Client: What surface does the binder cover on my target, a DUF721 domain-containing protein from a Flavobacteriales bacterium?

The target sequence, possibly a single domain, is: MKKNNLNSINKIIKKIVSNPKLSIRLEELDAIEIWYNLIGDNLKKYILDSRVSEGVLYVKVKSATVKNELFYRKEMLIDKINSELKKQLIQDINIK

The starting nanobody is: QVQLVESVGGLVQPGDSLRLSCAASGPTSSIYAMAWFRQVPGKEREFVSHISSDGRTNYADSVEGRFTISRDSAKRTVYLQMNTLAPEDTAAYYCAADLLGFLAPWNPDFYSSWGQGTLVTVSS

The predicted pose of the binder on its target:
Amino acid sequence: MKKNNLNSINKIIKKIVSNPKLSIRLEELDAIEIWYNLIGDNLKKYILDSRVSEGVLYVKVKSATVKNELFYRKEMLIDKINSELKKQLIQDINIK
Amino acid sequence: QVQLVESVGGLVQPGDSLRLSCAASGPTSSIYAMAWFRQVPGKEREFVSHISSDGRTNYADSVEGRFTISRDSAKRTVYLQMNTLAPEDTAAYYCAADLLGFLAPWNPDFYSSWGQGTLVTVSS
Repeated sequence: MKKNNLNSINKIIKKIVSNPKLSIRLEELDAIEIWYNLIGDNLKKYILDSRVSEGVLYVKVKSATVKNELFYRKEMLIDKINSELKKQLIQDINIK
Repeated sequence: QVQLVESVGGLVQPGDSLRLSCAASGPTSSIYAMAWFRQVPGKEREFVSHISSDGRTNYADSVEGRFTISRDSAKRTVYLQMNTLAPEDTAAYYCAADLLGFLAPWNPDFYSSWGQGTLVTVSS
């Protein structure tokens, strides 16, 4: 019986996918990827950090002009991120 | 993803006209605006013209009165009519799409989708 390691890996993968905390964390990482795709490569250079916690996308921005533009588009960005996730995960964007 | 394909540019004489087109494909209903930029090697991309989804247009001072941007929504195509071309108009021309409705059409950083560029050469 030499399949124990493969079966254990499959069980670990299934446990990760079924675990609510890990499933939410994977969705949070997906939201961050969608966020970067929406703003495009040219704006990425102004983004110092992006993270999701408790339904809030926290973004640290190194340009006052970019910060202002993103601030006025918060609701549109939220709608687009959640639409692509097919879940209402992001409730707000905090732009600092 | 919105994809943009520019028409072939060309080699023309001063005073000539040339029309560029940019065909958009993908989820084009999400496009708020389209723009043309141009770039001479060694320089930054320069704003040329912009058209929003509601039809408002903007032009760089250097081309206003000579260039016209227009849109054919049925074909999901944007055009740049370039009249009275001069050697200073020689550049690679790029089509760009704004998917988020930014208010600074002259800033290339606010465009998330770009074409691969097409060369326009105006010689004497």

Consultant: The surface to consider is mostly helical, drawn from the target's Asn37 to Tyr46 and Thr65 to Glu84, and mixes hydrophobic side chains with charged ones. Every structure and binding outcome here comes from computation, not experiment. Numbering runs sequentially along each chain, without an antibody scheme.

Client: What does Leu100→Val do in the binder's CDR3?

Consultant: Leu100 has no contacts to describe, because the starting design cannot be placed reliably on the target. The mutant is predicted to bind more tightly and becomes the current lead. Val100 nestles against the target's Leu38, Arg73 and Leu77, where a shorter, branched side chain probably fits more easily.

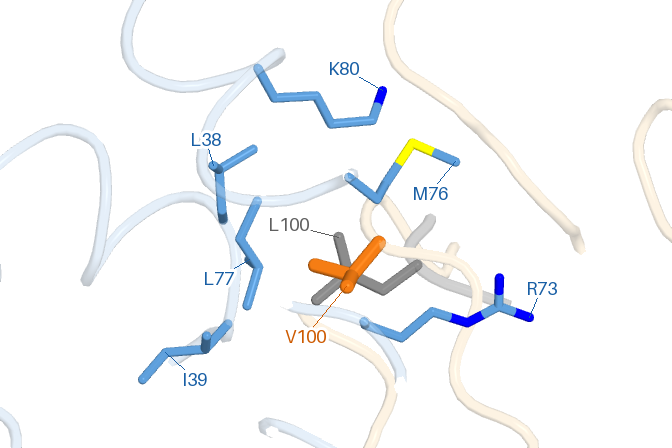
Leu100→Val near the target's Leu38, Arg73 and Leu77, with the old side chain gray, the new one orange and target residues blue. Dashes in these pictures mark polar contacts in a single prediction; some don't hold up in repeat predictions, and the text doesn't count them.

Client: What about Ser30→Leu in CDR1?

Consultant: Ser30 hydrogen-bonds through its backbone to the target's Lys80. The change is favored by the calculation and is carried forward. Leu30 keeps that bond and adds packing against the target's Leu38 and Glu84, while the binder's Val100 gains contact with target Ile39. Leucine likely covers nonpolar surface that serine cannot reach.

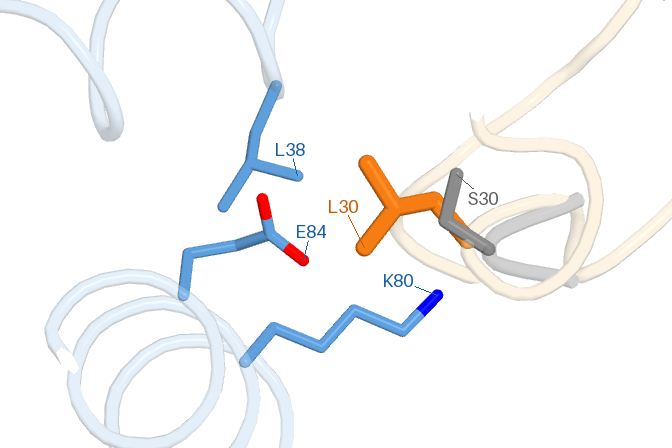
Ser30→Leu beside the target's Leu38, Lys80 and Glu84.

Client: And Leu103→Thr in CDR3?

Consultant: Leu103 rests on the target's Arg73 and makes a backbone hydrogen bond to its Glu69. The predicted effect is positive, so this joins the current lead. Thr103 retains the backbone bond, packs against Glu69 and adds a side-chain hydrogen bond to it. A hydroxyl plausibly suits that carboxylate, even though the binder's Ala104 loses its own backbone bond there. The binder's Ser112 also gains a bond to the backbone of target Leu38.

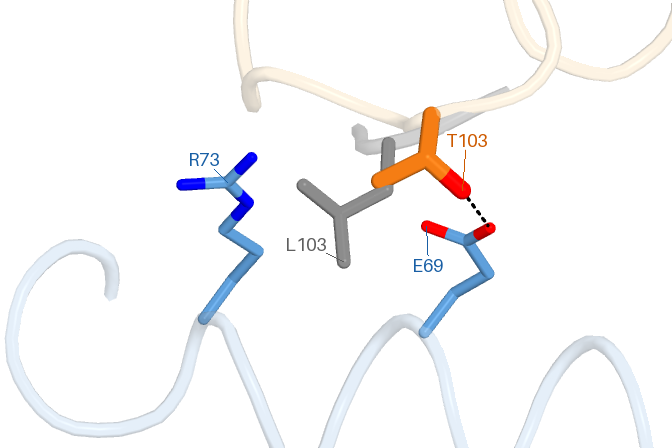
Leu103→Thr with the target's Glu69 and Arg73.

Client: How does that serine respond to Ser112→Ala?

Consultant: Besides bonding to Leu38, this CDR3 residue leans on the target's Ile39. The change is predicted to stabilize the complex, and it stays. Ala112 merely grazes the target from Asn37 to Gly40, so the contacts do not explain the gain.

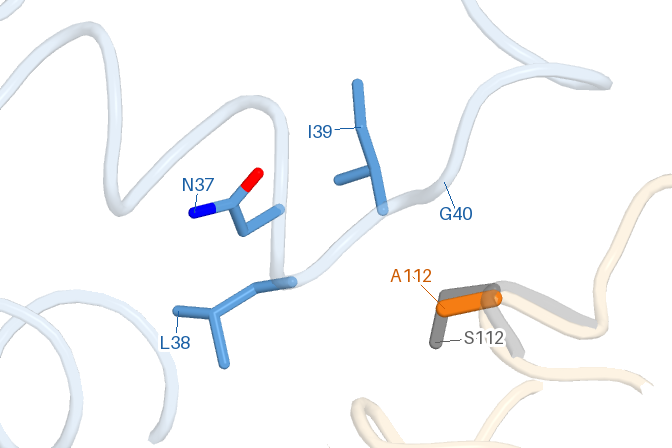
Ser112→Ala alongside the target's Asn37 to Gly40.

Client: Suppose we combine Tyr32→Asp + Ala112→Val?

Consultant: Tyr32, in CDR1, only brushes the target's Arg73, and Ala112 has the light contacts just described. This mutant is predicted to bind much more weakly than the current lead, so neither change is kept. Asp32 forms a salt bridge with Arg73, Val112 presses on the target's Ile39 and Gly40, and the binder's Val100 gains a backbone bond to Arg73. However, the binder's Gln1 and Pro108 lose hydrogen bonds to target Asn37 and Asn42, respectively. The binder may have shifted, but neither change can be blamed individually.

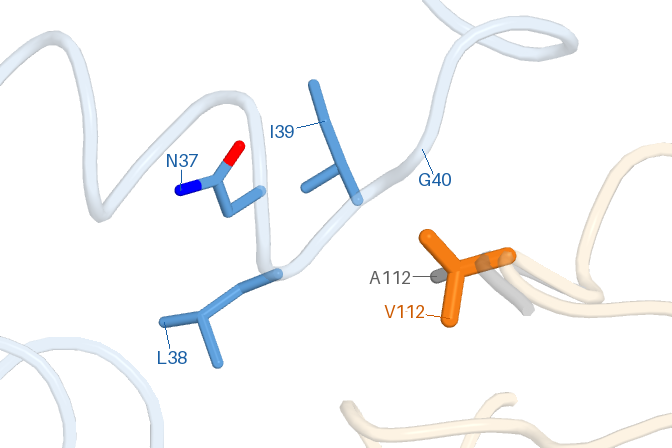
Ala112→Val near the target's Asn37, Leu38, Ile39 and Gly40.

Client: What happens with Phe110→Ser?

Consultant: This CDR3 ring lies against the target's Leu43 and Glu69. The change is predicted to be severely damaging. Ser110 makes no lasting contact, and the binder's neighboring Asp109 loses its salt bridge to target Lys45. The ring may both cover hydrophobic surface and steady the loop.

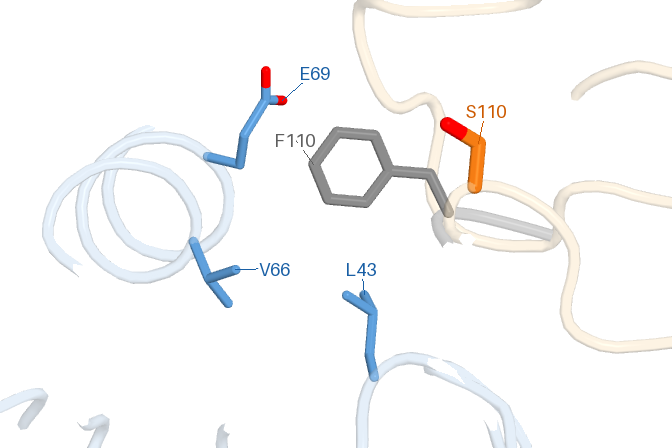
Phe110→Ser facing the target's Leu43, Val66 and Glu69.

Client: Does Phe110→Asn behave differently?

Consultant: Starting from the same ring contacts with Leu43 and Glu69, the predicted effect is again strongly negative. Asn110 finds no stable partner, the binder's Val100 leaves target Leu38, and its Asp109 loses a hydrogen bond to target Tyr46. A polar amide seems a poor substitute for a broad nonpolar face.

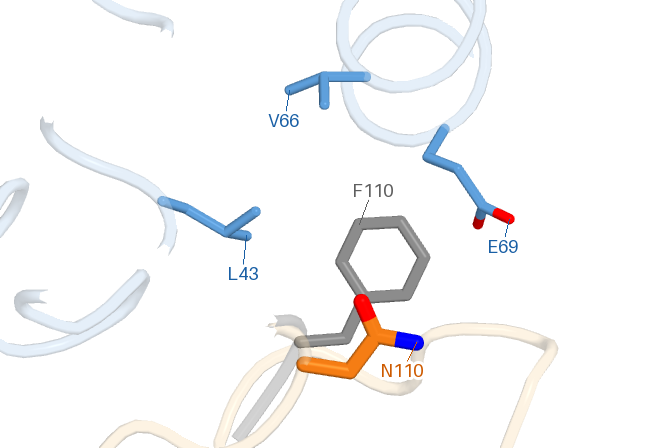
Phe110→Asn with the target's Leu43, Val66 and Glu69.

Client: And the nonpolar option, Phe110→Ala?

Consultant: That trims the side chain touching Leu43 and Glu69 to a methyl group. It is heavily disfavored by the calculation, and the binder no longer has a dependable position on the target. All three replacements are smaller than phenylalanine, which suggests that its bulk matters. Phe110 stays.

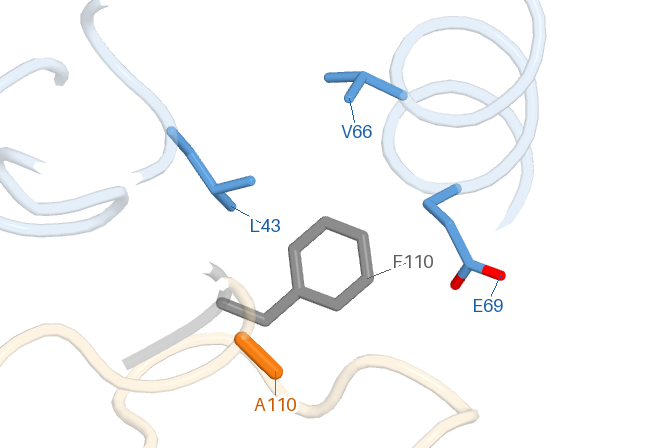
Phe110→Ala and the target's Leu43, Val66 and Glu69.

Client: How about Leu99→Trp + Asp109→His, both in CDR3?

Consultant: Leu99 contacts the target's Leu38 and bonds through its backbone to Lys80. Asp109 sits against the target's Asn42 and Tyr46, with a hydrogen bond to Tyr46 and a salt bridge to Lys45. The pair is predicted to destabilize the complex greatly and is dropped. No reliable arrangement emerges, so crowding by tryptophan, loss of the negative charge, or both could be responsible.

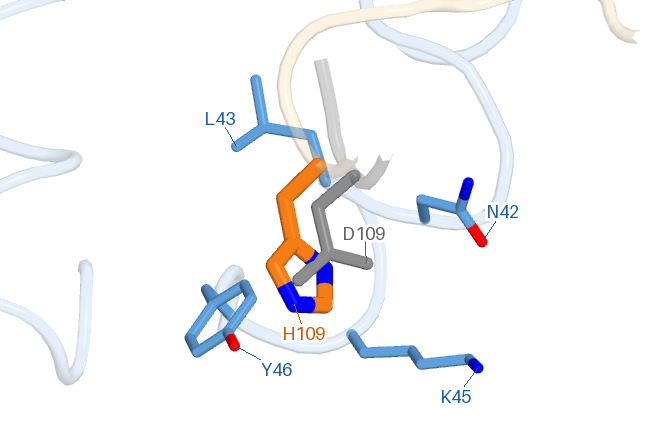
Asp109→His near the target's Asn42, Lys45 and Tyr46.

Client: Back in CDR1, what does Leu30→Arg do?

Consultant: In the current lead, Leu30 packs against the target's Leu38, Lys80 and Glu84 and has its backbone bond to Lys80. Binding is predicted to be far weaker with arginine. Arg30 keeps the bond and forms a salt bridge with Glu84, but gives up Leu38. The binder's Gln1 and Val100 also lose target Asn37 and Ile39, respectively. The charge pair apparently cannot repay the lost hydrophobic packing.

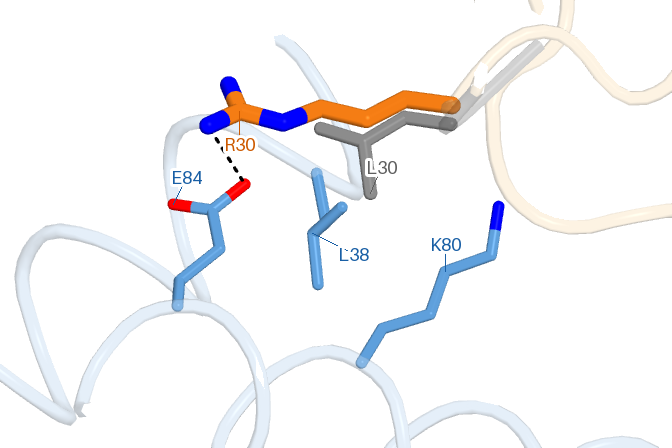
Leu30→Arg among the target's Leu38, Lys80 and Glu84.

Client: What about Leu99→Thr on its own?

Consultant: Leu99 supplies packing on the target's Leu38 and a backbone bond to Lys80. The calculation strongly disfavors this mutant. Thr99 retains that bond and adds one to the backbone of Leu38, yet neither it nor the binder's Val100 now packs against that leucine. Nonpolar coverage of Leu38 is probably worth more than the new bond.

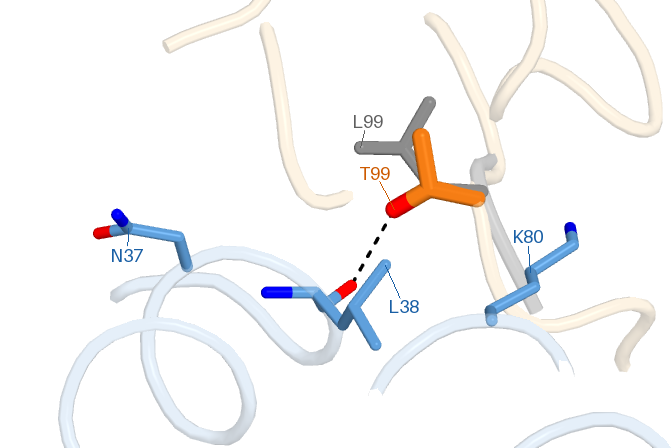
Leu99→Thr by the target's Asn37, Leu38 and Lys80.

Client: And Val100→Ile?

Consultant: Val100 sits among the target's Leu38, Ile39, Arg73 and Leu77. The mutant is predicted to bind more weakly, so valine remains. Ile100 trades contact with Ile39 for the target's Met76. Since both leucine and isoleucine fare worse than valine, the space may be too snug for an extra carbon.

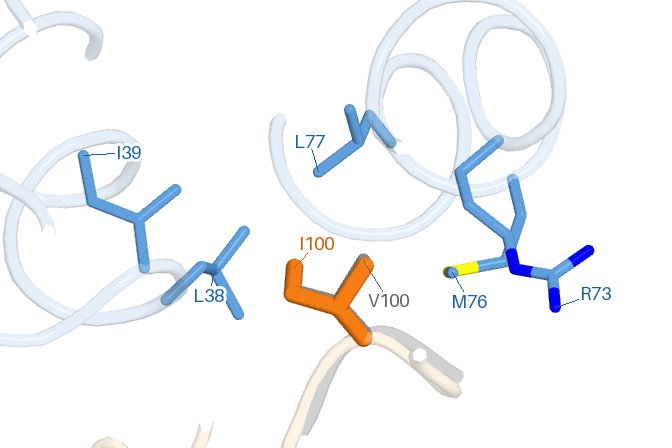
Val100→Ile with the target's Leu38, Ile39, Arg73, Met76 and Leu77.

Client: Next door, what does Gly101→Trp do?

Consultant: Gly101 makes a backbone hydrogen bond to the target's Arg73. The change is predicted to be very damaging, although Trp101 preserves the bond and adds packing on Arg73 and target Met76. The contacts do not account for that. Possibly CDR3 needs a backbone shape that glycine adopts most easily.

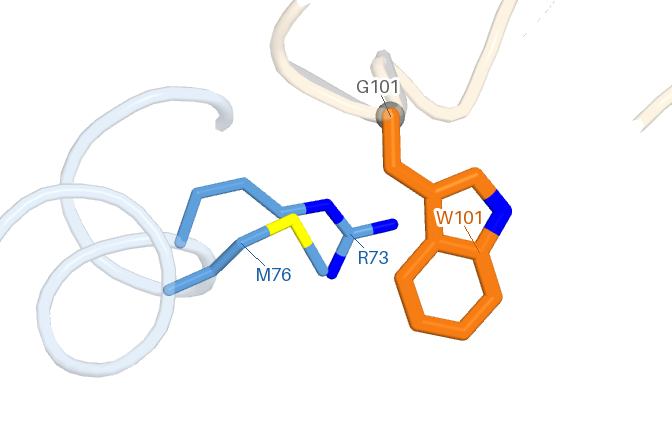
Gly101→Trp next to the target's Arg73 and Met76.

Client: How does Leu30→Glu fare?

Consultant: It replaces the leucine lying against the target's Leu38, Lys80 and Glu84. The predicted effect is negative. Glu30 keeps the backbone bond to Lys80 and forms a salt bridge with it, but loses the packing. The binder's Gln1, Val100 and Thr103 also shed contacts. As with arginine, a charge seems a poor exchange for covering Leu38.

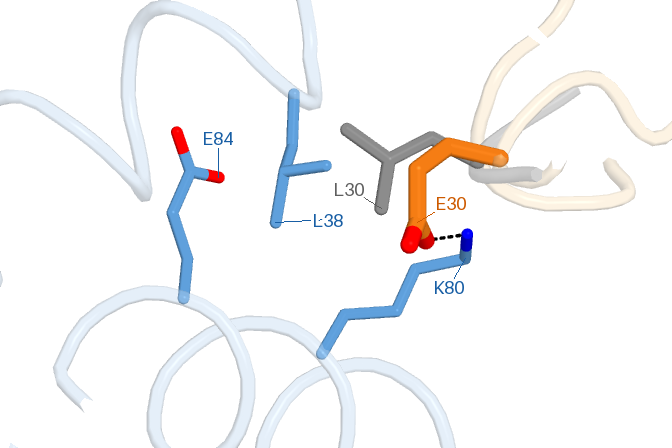
Leu30→Glu beside the target's Leu38, Lys80 and Glu84.

Client: And an uncharged version, Leu30→Gln?

Consultant: The same leucine contacts with Leu38, Lys80 and Glu84 are at stake. This is disfavored by the calculation, so Leu30 stays. Gln30 holds the backbone bond and hydrogen-bonds to Glu84, while the binder's Gln1 loses target Asn37. Serine, arginine, glutamate and glutamine all miss Leu38, which points to hydrophobic contact as leucine's advantage.

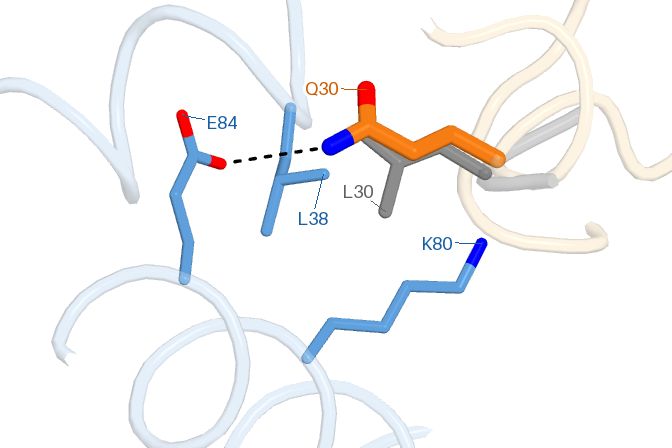
Leu30→Gln with the target's Leu38, Lys80 and Glu84.

Client: What comes of Arg56→Ser + Ala104→Arg?

Consultant: Arg56, in CDR2, has no persistent contact with the target, and Ala104, in CDR3, just skims its Glu69. Together the changes are predicted to be advantageous, and both enter the current lead. Ser56 likewise makes no steady contact, whereas Arg104 forms a salt bridge with Glu69 and lies against the target's Thr65. The binder's Phe110 gains target Val66, while its Val100 loses Ile39. The salt bridge is a plausible cause, but neither change is assessed alone.

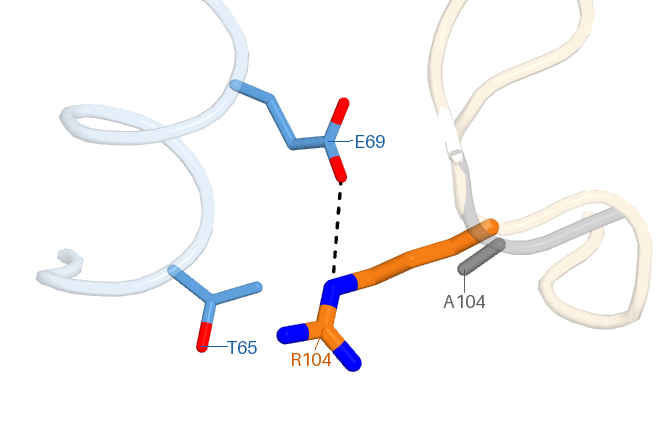
Ala104→Arg near the target's Thr65 and Glu69.

Client: What about Met34→Val in CDR1?

Consultant: Met34 does not consistently touch the target. The change is predicted to be tolerated, with essentially no difference from the current lead, and is not adopted. Val34 makes no regular contact either, which probably explains the neutral result.

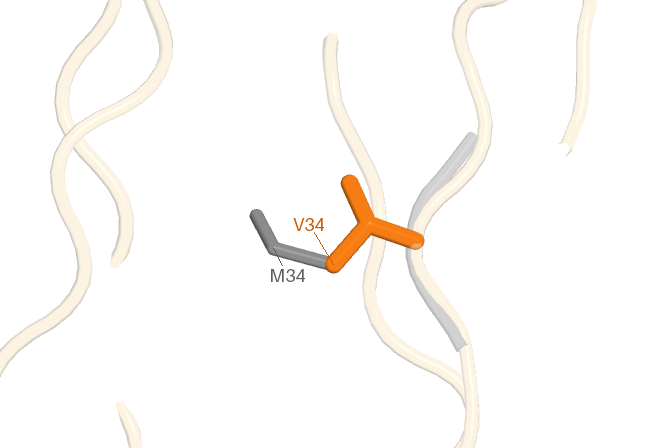
Met34→Val, with no target residue close enough to be drawn.

Client: And Phe102→Met in CDR3?

Consultant: Phe102 fits against the target's Leu43, Glu69 and Leu70. Methionine is predicted to destabilize the complex substantially. Met102 retains only Glu69. Although the binder's Val100 regains target Ile39, its Thr103 loses target Tyr72 and its Phe110 loses Val66. A flexible chain probably cannot span both leucines and brace the loop as the ring does.

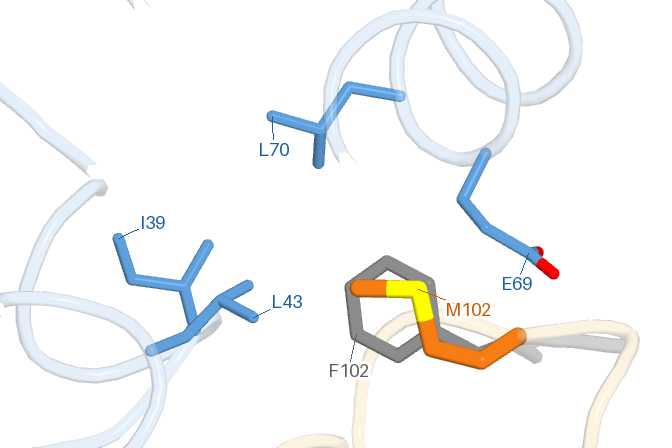
Phe102→Met amid the target's Ile39, Leu43, Glu69 and Leu70.

Client: What does Gly101→Glu do?

Consultant: The glycine's contact is still its backbone bond to the target's Arg73. This mutant is predicted to bind more weakly and is set aside. Glu101 keeps the bond and rests against Arg73 without forming a salt bridge. As with tryptophan, added contact does not help, consistent with a loop that prefers no side chain here.

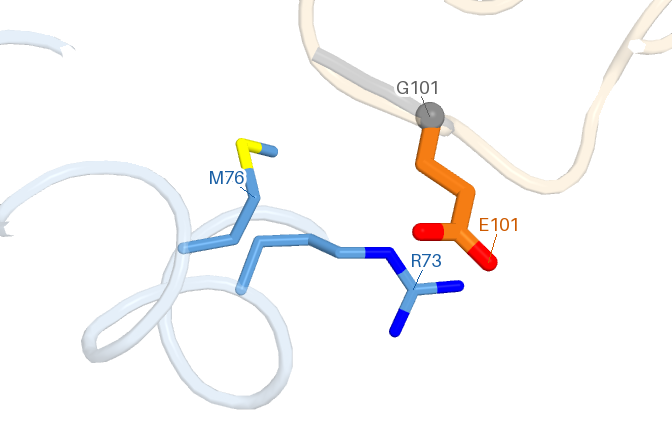
Gly101→Glu by the target's Arg73 and Met76.

Client: Which design comes out best overall?

Consultant: The one carrying Ser30→Leu + Arg56→Ser + Leu100→Val + Leu103→Thr + Ala104→Arg + Ser112→Ala. It is predicted to bind far more tightly than the start, with a confidently modelled interface.

Its sequence is: QVQLVESVGGLVQPGDSLRLSCAASGPTSLIYAMAWFRQVPGKEREFVSHISSDGSTNYADSVEGRFTISRDSAKRTVYLQMNTLAPEDTAAYYCAADLVGFTRPWNPDFYASWGQGTLVTVSS

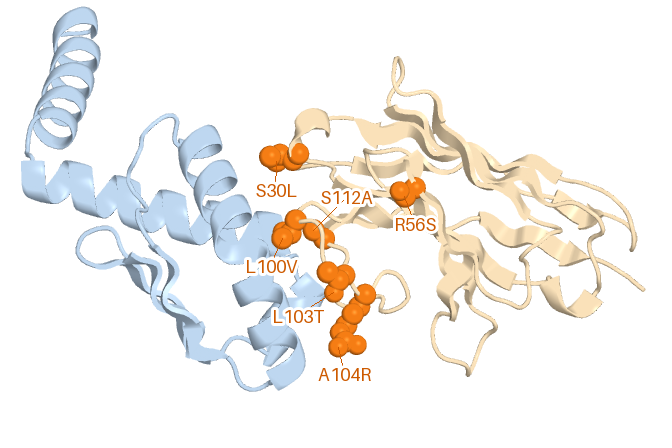
The whole final complex, with the target pale blue, the binder pale orange and side chains that differ from the start as orange spheres.

Client: So what does this target want from a binder?

Consultant: The predictions favor an interface carried by CDR3, with help from CDR1. Around the target's Leu38, they favor leucines at binder positions 30 and 99, whose backbones also bond to target Lys80, and a compact valine at 100 that reaches target Arg73 and Leu77. Around the target's Leu43, they favor phenylalanines at binder positions 102 and 110, which extend to target Leu70 and Val66, respectively. Glycine is preferred at 101, and alanine over serine at 112.

Polar groups have their own places in the modelled complex. The binder's Thr103 and Arg104 engage target Glu69, and its Asp109 meets target Lys45 and Tyr46, though the separate contributions of Arg104 and Asp109 are unresolved.

The predictions argue against polar replacements at binder positions 30 and 99, larger side chains at 100 and 101, and removing either ring. Here, a new salt bridge or hydrogen bond is generally a poor trade when it costs hydrophobic packing on Leu38.